# Antibody variants against an Ig-like domain of cardiac myosin-binding protein C

A tryptophan lying just beyond two closely spaced lysines marked the site examined here, on an Ig-like C2-type domain of human cardiac myosin-binding protein C. The binder was an antibody Fv. All structures and effects came from computed models of the interface, and none was measured.

Target sequence: PIGLFVMRPQDGEVTVGGSITFSARVAGASLLKPPVVKWFKGKWVDLSSKVGQHLQLHDSYDRASKVYLFELHITDAQPAFTGSYRCEVSTKDKFDCSNFNLTV

Starting design: VH: EVQLVESGGGLVQPGGSLRLSCAASGFTVSDYYMNWVRQAPGKGLEWVGQIYALFGITTTHYAESVKGRFTISRDDSKNSLYLQMNSLKTEDTAVYYCARETDDGEPGMDYWGQGTTVTVSS VL: DIVMTQTPLSLSVTPGQPASISCKSSQSYLYRYIDHYLNWVLQKPGQSPQRLIYEVSNRVSGVPDRFSGSGSGTDFTLKISRVEAEDVGVYYCMQDKGFKTFGQGTKLEIK

Computed backbone of the complex, before any changes:
Amino acid sequence: PIGLFVMRPQDGEVTVGGSITFSARVAGASLLKPPVVKWFKGKWVDLSSKVGQHLQLHDSYDRASKVYLFELHITDAQPAFTGSYRCEVSTKDKFDCSNFNLTV
Amino acid sequence: EVQLVESGGGLVQPGGSLRLSCAASGFTVSDYYMNWVRQAPGKGLEWVGQIYALFGITTTHYAESVKGRFTISRDDSKNSLYLQMNSLKTEDTAVYYCARETDDGEPGMDYWGQGTTVTVSS
Amino acid sequence: DIVMTQTPLSLSVTPGQPASISCKSSQSYLYRYIDHYLNWVLQKPGQSPQRLIYEVSNRVSGVPDRFSGSGSGTDFTLKISRVEAEDVGVYYCMQDKGFKTFGQGTKLEIK
Repeated sequence: PIGLFVMRPQDGEVTVGGSITFSARVAGASLLKPPVVKWFKGKWVDLSSKVGQHLQLHDSYDRASKVYLFELHITDAQPAFTGSYRCEVSTKDKFDCSNFNLTV
Repeated sequence: EVQLVESGGGLVQPGGSLRLSCAASGFTVSDYYMNWVRQAPGKGLEWVGQIYALFGITTTHYAESVKGRFTISRDDSKNSLYLQMNSLKTEDTAVYYCARETDDGEPGMDYWGQGTTVTVSS
Repeated sequence: DIVMTQTPLSLSVTPGQPASISCKSSQSYLYRYIDHYLNWVLQKPGQSPQRLIYEVSNRVSGVPDRFSGSGSGTDFTLKISRVEAEDVGVYYCMQDKGFKTFGQGTKLEIK
């Protein structure tokens, strides 16, 4: 079982107006460059184009553990945010993805 | 119960304009991807375009055949979807359907209206 | 531009017999292990279209198990194991990458 995620985003629930964070962790010890992460709602809506009042993306790297952390922050949640989401991770020679759901 | 009711179809000459309406009930239009799909007489289905609002940002997409001529809009206070059609051509003659789309559960266009007929003829 | 080509365009079947409809895409959907863009839609006579199969092979709730979808890459198939009178109508495959493209349709009739 070869994959890129050390920790996959988990399904979440949030009340209308609330906040929630989805997280993914990727091991970096064997990587020459940082992995590239993309977040999607559904099959094709790239969330990088939706960053703003309700949505923020954050990346960090822990040098001690050599683990990358990728976060999707949702604030002031609305019913329309309910649905399927996907986190895609790419390295030089590998690709992986993880699906998760949000219920508002 | 979810319902979609299209209206505003009719006969119009080439180069004319027409505005179609889609009244929705049983759900809130701004919570979904909303589509227009058309069907020319004796022909198959053709996607026209889509509107959705997510994370405070409204997005529209159009099929190349109608881009620049058709505009999709929404009036949330009336829970309604509109298709403004300008510079109409005879090939725009069709039954026009509005369809709700979800990406939750079983993704796809899950509810369709009955259609409204547009005839573009000189 | 993506073109979806269905064969046959018309199909006449004796009740109880199987039916098979092919859909071929001009472009592959196997990008990054995601080949779930293919759907099947049915339009019964005098009715609005309705969903049948989503993501290649998943039946929409309420669709009988005699319907099955398969395929990958550019080649997809809808099969009906035993055609019934209620199955008449026009079947469309549809590619959905945000922009949606329908095949020409396959008219199914009872012989």

Numbering ran sequentially along each chain. Binder residues are marked heavy or light, and all others belong to the target. Each mutant was compared with its parent, the best design up to that point.

## The heavy-chain loops and light CDR3

Introducing tyrosine in place of heavy Ala53 improved predicted binding. The alanine had grazed target Ala80, whereas the tyrosine made no lasting contact, so the benefit may have been indirect. Elsewhere, hydrogen bonds formed from heavy Tyr52 to Lys50 and from light Arg32 to Ser90. This mutant became the parent.

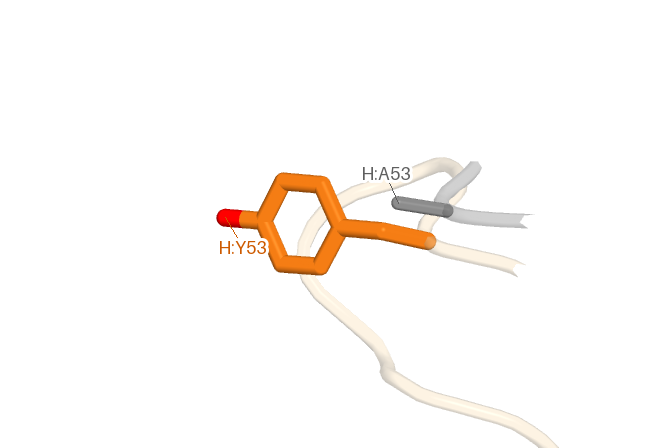
Tyrosine (orange) in place of heavy Ala53 (gray), with no target residue (blue in other close-ups) near enough to draw. Throughout, dashed lines are the polar contacts of just the one model drawn; the text goes by what most predictions agree on, which may be fewer bonds.

According to the model, tyrosine in place of heavy Asp104, leucine in place of light Tyr29 and aspartate in place of light His36 together increased binding. Heavy Asp104 had only brushed Thr82 and Gly83; the larger tyrosine lay against both, reached Asn101 and hydrogen-bonded to Thr103. Light Asp36 skimmed Lys43, and light Leu29 had no stable target partner. No single mutation could be credited, and all three were carried forward.

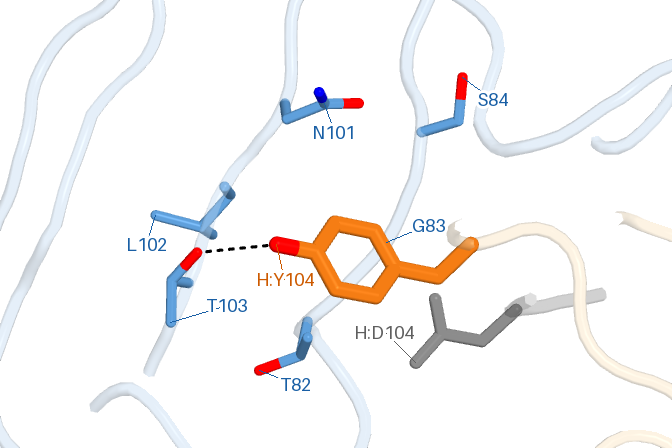
Tyrosine in place of heavy Asp104, with target Thr82, Gly83, Asn101 and Thr103.

Given glycine in place of light Asp96, the model expected greatly diminished binding. The aspartate had formed a salt bridge with Lys43 and a backbone hydrogen bond to Trp44, while glycine kept only a glancing contact with Trp44. Loss of the charge pair probably contributed.

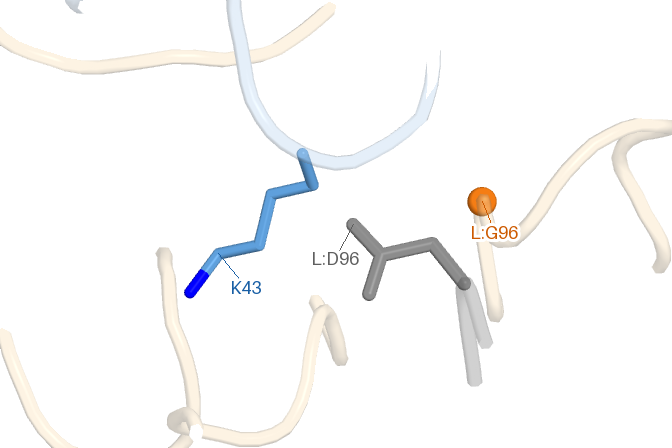
Glycine in place of light Asp96, with target Lys43.

Introducing tryptophan in place of both heavy Phe55 and heavy Ile57, with leucine in place of heavy Tyr104, brought a decline in predicted binding. The phenylalanine had occupied a largely hydrophobic pocket formed by Leu47, Lys50, His54, Leu55, Ile74, Phe81 and Tyr85. Its bulkier replacement reached Lys41 and Val45 but lost Ile74. Heavy Trp57 added a hydrogen bond to the Lys50 backbone, while heavy Leu104 could not keep the one to Thr103. Their separate effects were unresolved.

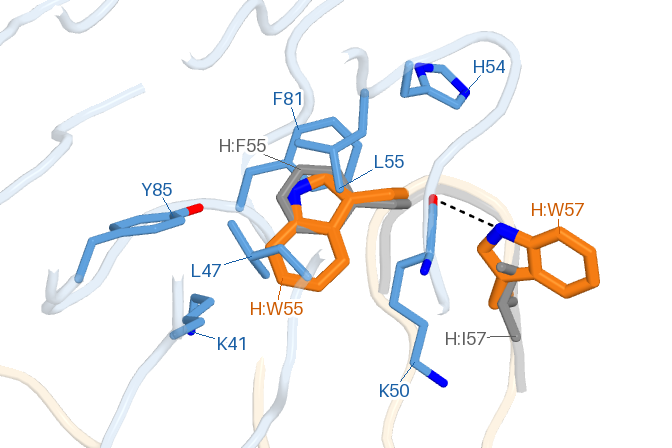
Tryptophans in place of heavy Phe55 and heavy Ile57, with target Leu47, Lys50, Phe81 and Tyr85.

In the model, tyrosine in place of heavy Leu54 sharply decreased binding. Both side chains rested against Lys41 and Ala80, so the contacts did not explain the drop.

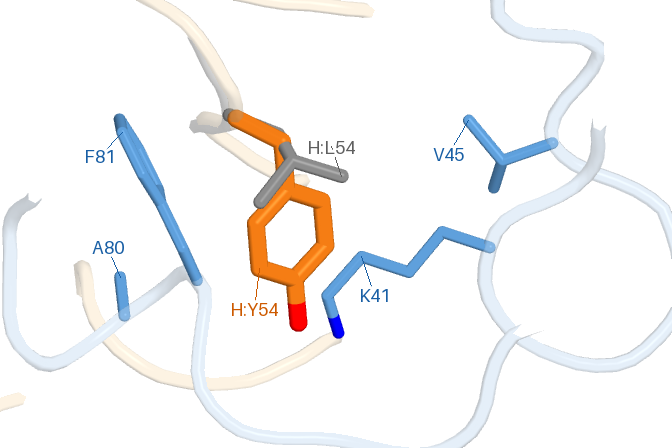
Tyrosine in place of heavy Leu54, with target Lys41, Val45, Ala80 and Phe81.

## Around target Glu88 and Lys41

With phenylalanine in place of light Tyr31, binding was expected to diminish. The tyrosine had touched Trp44 and Glu88 and hydrogen-bonded to the latter. Phenylalanine settled against Arg86 instead, suggesting that the hydroxyl had held the ring in position.

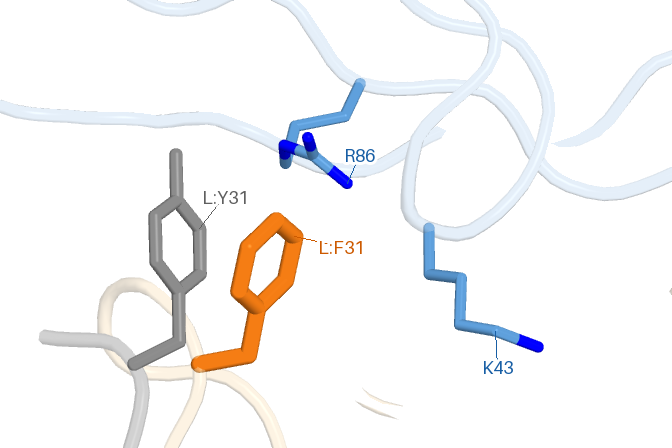
Phenylalanine in place of light Tyr31, with target Lys43 and Arg86 and the parent overlaid on the new pose.

Arginine in place of heavy Asp103 produced a steep decline in predicted binding. The aspartate had made a salt bridge with Lys41 and a hydrogen bond to the Gly42 backbone. The mutant could not be placed reliably on the target, plausibly because a positive side chain would be repelled by the lysine.

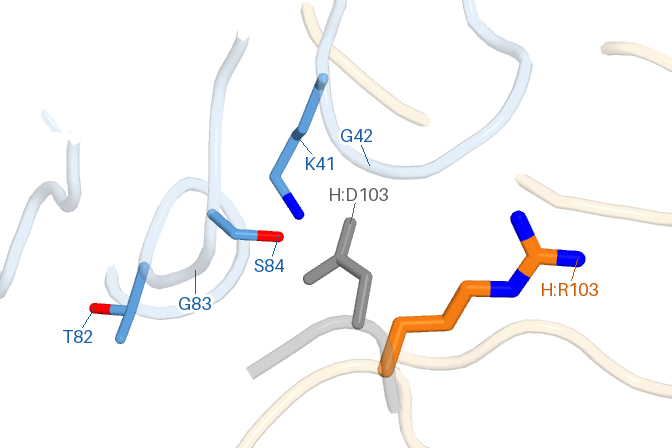
Arginine in place of heavy Asp103, with target Lys41, Gly42 and Ser84.

## Along target Pro79 to Ser84

According to the model, leucine in place of heavy Asp31 decreased binding. Leucine kept the contact with Ala80 but lost Pro79, and the hydrogen bonds from heavy CDR3 to Gly42 and Thr103 also disappeared. A polar side chain may have suited this position better.

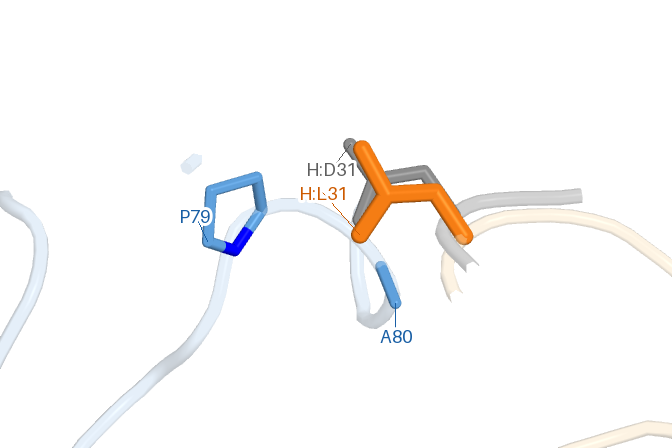
Leucine in place of heavy Asp31, with target Pro79 and Ala80.

Given arginine in place of heavy Tyr104, the model expected improved binding. The arginine gave up Gly83, Asn101 and Thr103 but hydrogen-bonded to the backbone of Pro79 and Thr82, whose carbonyl oxygens probably suited its guanidinium group. Heavy Tyr53 also gained a hydrogen bond to Gln78, as did heavy Tyr33 to Lys41. This mutant became the parent.

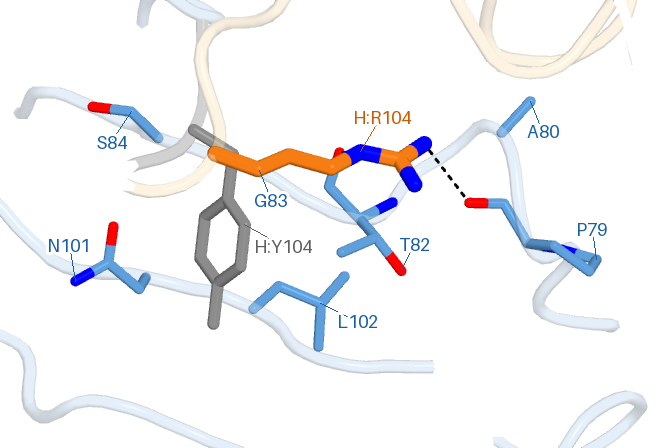
Arginine in place of heavy Tyr104, with target Pro79, Thr82, Gly83 and Asn101.

Introducing glutamate in place of heavy Asp31 gave no appreciable shift in predicted binding. The longer acid still lay against Pro79 and Ala80, though without the hydrogen bond to the Ala80 backbone, which therefore seemed dispensable. The parent kept its aspartate.

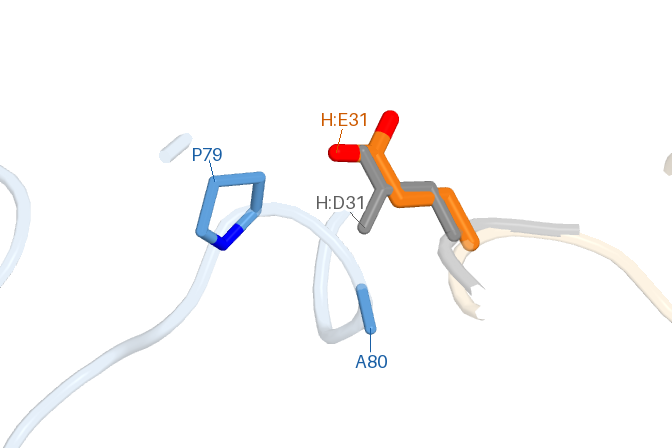
Glutamate in place of heavy Asp31, with target Pro79 and Ala80.

In the model, leucine in place of heavy Glu101, proline in place of heavy Asp103 and threonine in place of light Arg32 greatly decreased binding. No dependable arrangement of the complex emerged. In the parent, heavy Glu101 had no persistent target contact, light Arg32 leaned on Phe95, and heavy Asp103 paired with Lys41 while bonding to Ser84 backbone to backbone. Proline, lacking both charge and an amide hydrogen, was a likely cause but was not tested alone.

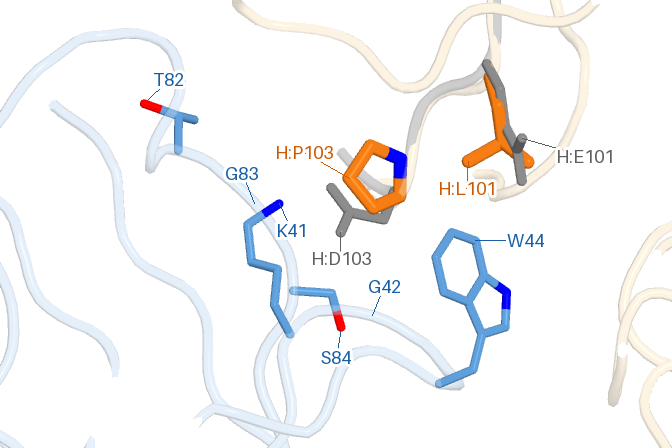
Proline in place of heavy Asp103 and leucine in place of heavy Glu101, overlaid on the parent's pose, with target Lys41, Trp44 and Ser84.

With tryptophan in place of heavy Tyr33, expected binding was essentially unaltered. A hydrogen bond to Lys41 gave way to nonpolar contact with Val45, perhaps an even exchange. The tyrosine was retained.

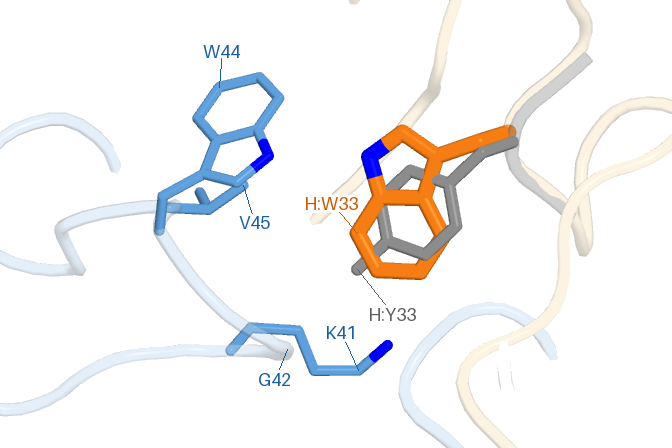
Tryptophan in place of heavy Tyr33, with target Lys41, Trp44 and Val45.

## Heavy CDR2 and the CDR3 loops

Introducing arginine in place of heavy Tyr53, glutamate in place of heavy Arg104 and isoleucine in place of light Asp96 caused a large decline in predicted binding. Heavy position 53 lost Gln78 and Ala80, and the light-chain salt bridge to Lys43 vanished. Heavy Glu104 traded the bonds to Pro79 and Thr82 for a salt bridge with Lys41 and hydrogen bonds to Ser84. These gains apparently did not offset the combined losses.

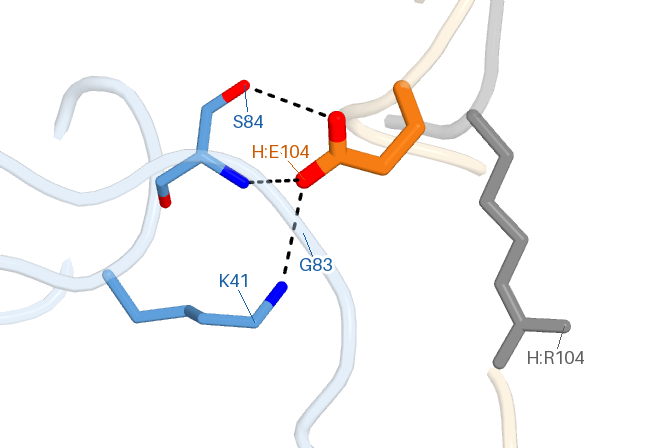
Glutamate in place of heavy Arg104, with target Lys41, Gly83 and Ser84 and the parent overlaid on the new pose.

According to the model, proline in place of heavy Tyr53 strongly decreased binding. The contacts with Gln78 and Ala80 were lost, as were the hydrogen bonds from heavy Asp31 to Ala80 and heavy Tyr33 to Lys41. Proline restricts the backbone and may have altered how neighbouring loops met the target.

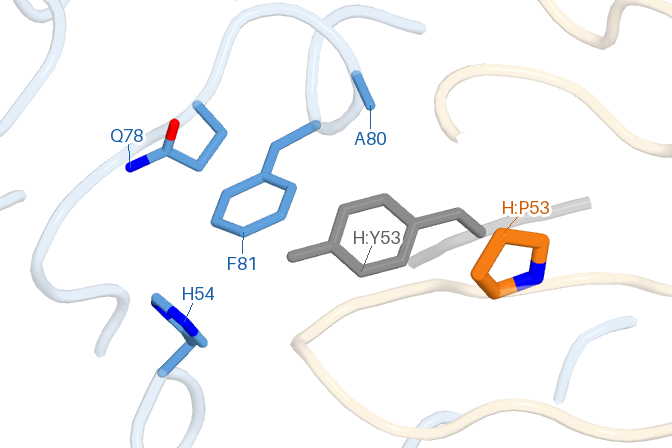
Proline in place of heavy Tyr53, with target His54, Gln78, Ala80 and Phe81.

Given threonine in place of heavy Leu54, the model expected diminished binding. Leucine had nestled against Lys41 and Val45, whereas the smaller, polar threonine met Lys50. Taken with the earlier tyrosine mutant, this suggested a preference for a medium-sized aliphatic side chain.

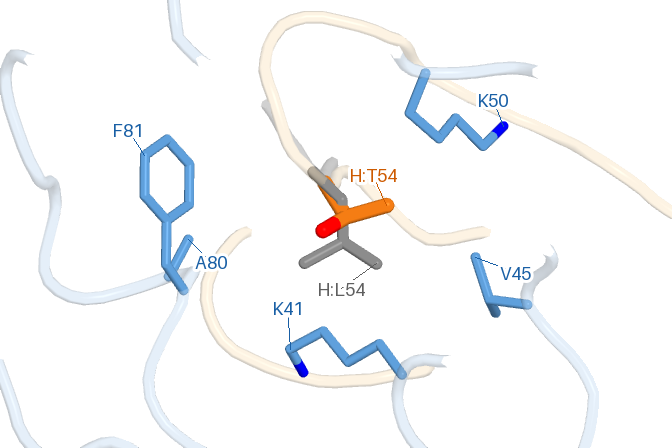
Threonine in place of heavy Leu54, with target Lys41, Val45 and Lys50.

Isoleucine in place of heavy Tyr52, threonine in place of heavy Ile57 and tyrosine in place of heavy Arg104 together brought a steep fall in predicted binding. The first two kept their respective contacts with Val45 and Lys50, and each added a backbone hydrogen bond to Lys50. Heavy Tyr104 lay against Thr82 and Gly83 without arginine's hydrogen bonds. Tyrosine had already ranked below arginine there, so this reversal probably explained part of the loss.

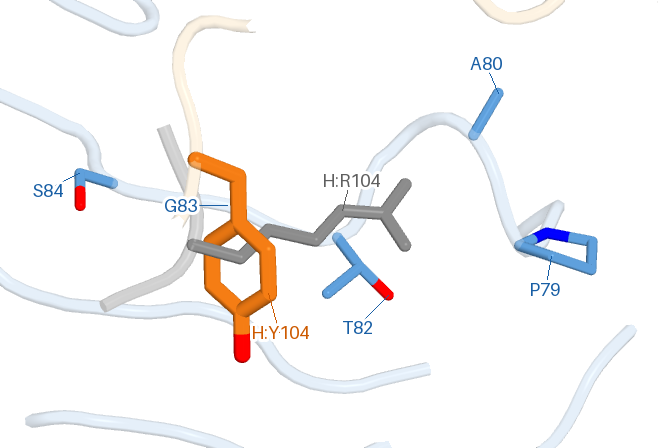
Tyrosine in place of heavy Arg104, with target Pro79, Thr82 and Gly83.

In the model, isoleucine in place of both heavy Asp31 and light Asp96, with glycine in place of heavy Asp103, sharply decreased binding. The antibody's position on the target became uncertain. The mutations removed the acid beside Pro79 and Ala80 and the salt-bridge partners of Lys43 and Lys41. The result agreed with earlier single mutants, although the loss could not be apportioned.

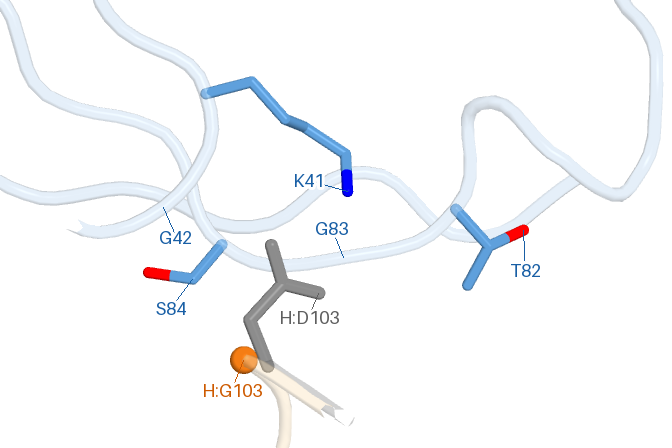
Glycine in place of heavy Asp103, overlaid on the parent's pose, with target Lys41, Gly42 and Ser84.

## The whole interface

The best design differed from the start by heavy Tyr53, heavy Arg104, light Leu29 and light Asp36. It ranked far above the start in predicted binding, and its interface was modelled with confidence.

Final design: VH: EVQLVESGGGLVQPGGSLRLSCAASGFTVSDYYMNWVRQAPGKGLEWVGQIYYLFGITTTHYAESVKGRFTISRDDSKNSLYLQMNSLKTEDTAVYYCARETDRGEPGMDYWGQGTTVTVSS VL: DIVMTQTPLSLSVTPGQPASISCKSSQSLLYRYIDDYLNWVLQKPGQSPQRLIYEVSNRVSGVPDRFSGSGSGTDFTLKISRVEAEDVGVYYCMQDKGFKTFGQGTKLEIK

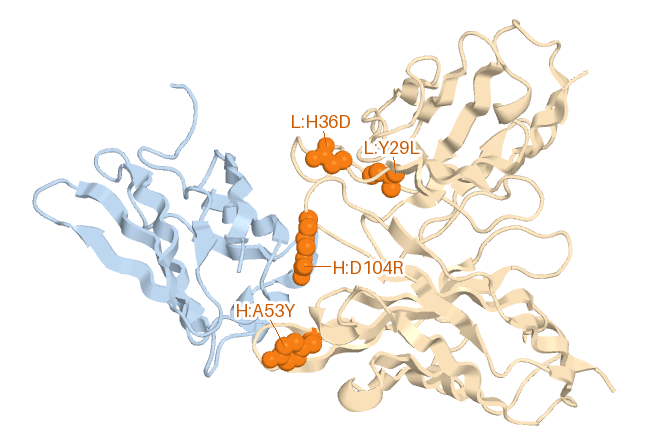
The final complex, with the target pale blue, the binder pale orange and side chains that differ from the start shown as orange spheres.

The predictions favored acidic partners for the two lysines preceding target Trp44: heavy Asp103 for Lys41 and light Asp96 for Lys43. They also favored arginine at heavy 104, donating hydrogen bonds to the target backbone, and tyrosines at heavy 53 and light 31, facing Gln78 and Glu88. Leucine was preferred at heavy 54, beside heavy Phe55 in the hydrophobic pocket, although that phenylalanine was never varied alone. Heavy 31 accepted either acid, and heavy 33 either tyrosine or tryptophan.

The predictions argued against removing or reversing the charges facing those lysines, and against proline at heavy 53, tyrosine or threonine at heavy 54, leucine at heavy 31 and loss of the hydroxyl at light 31.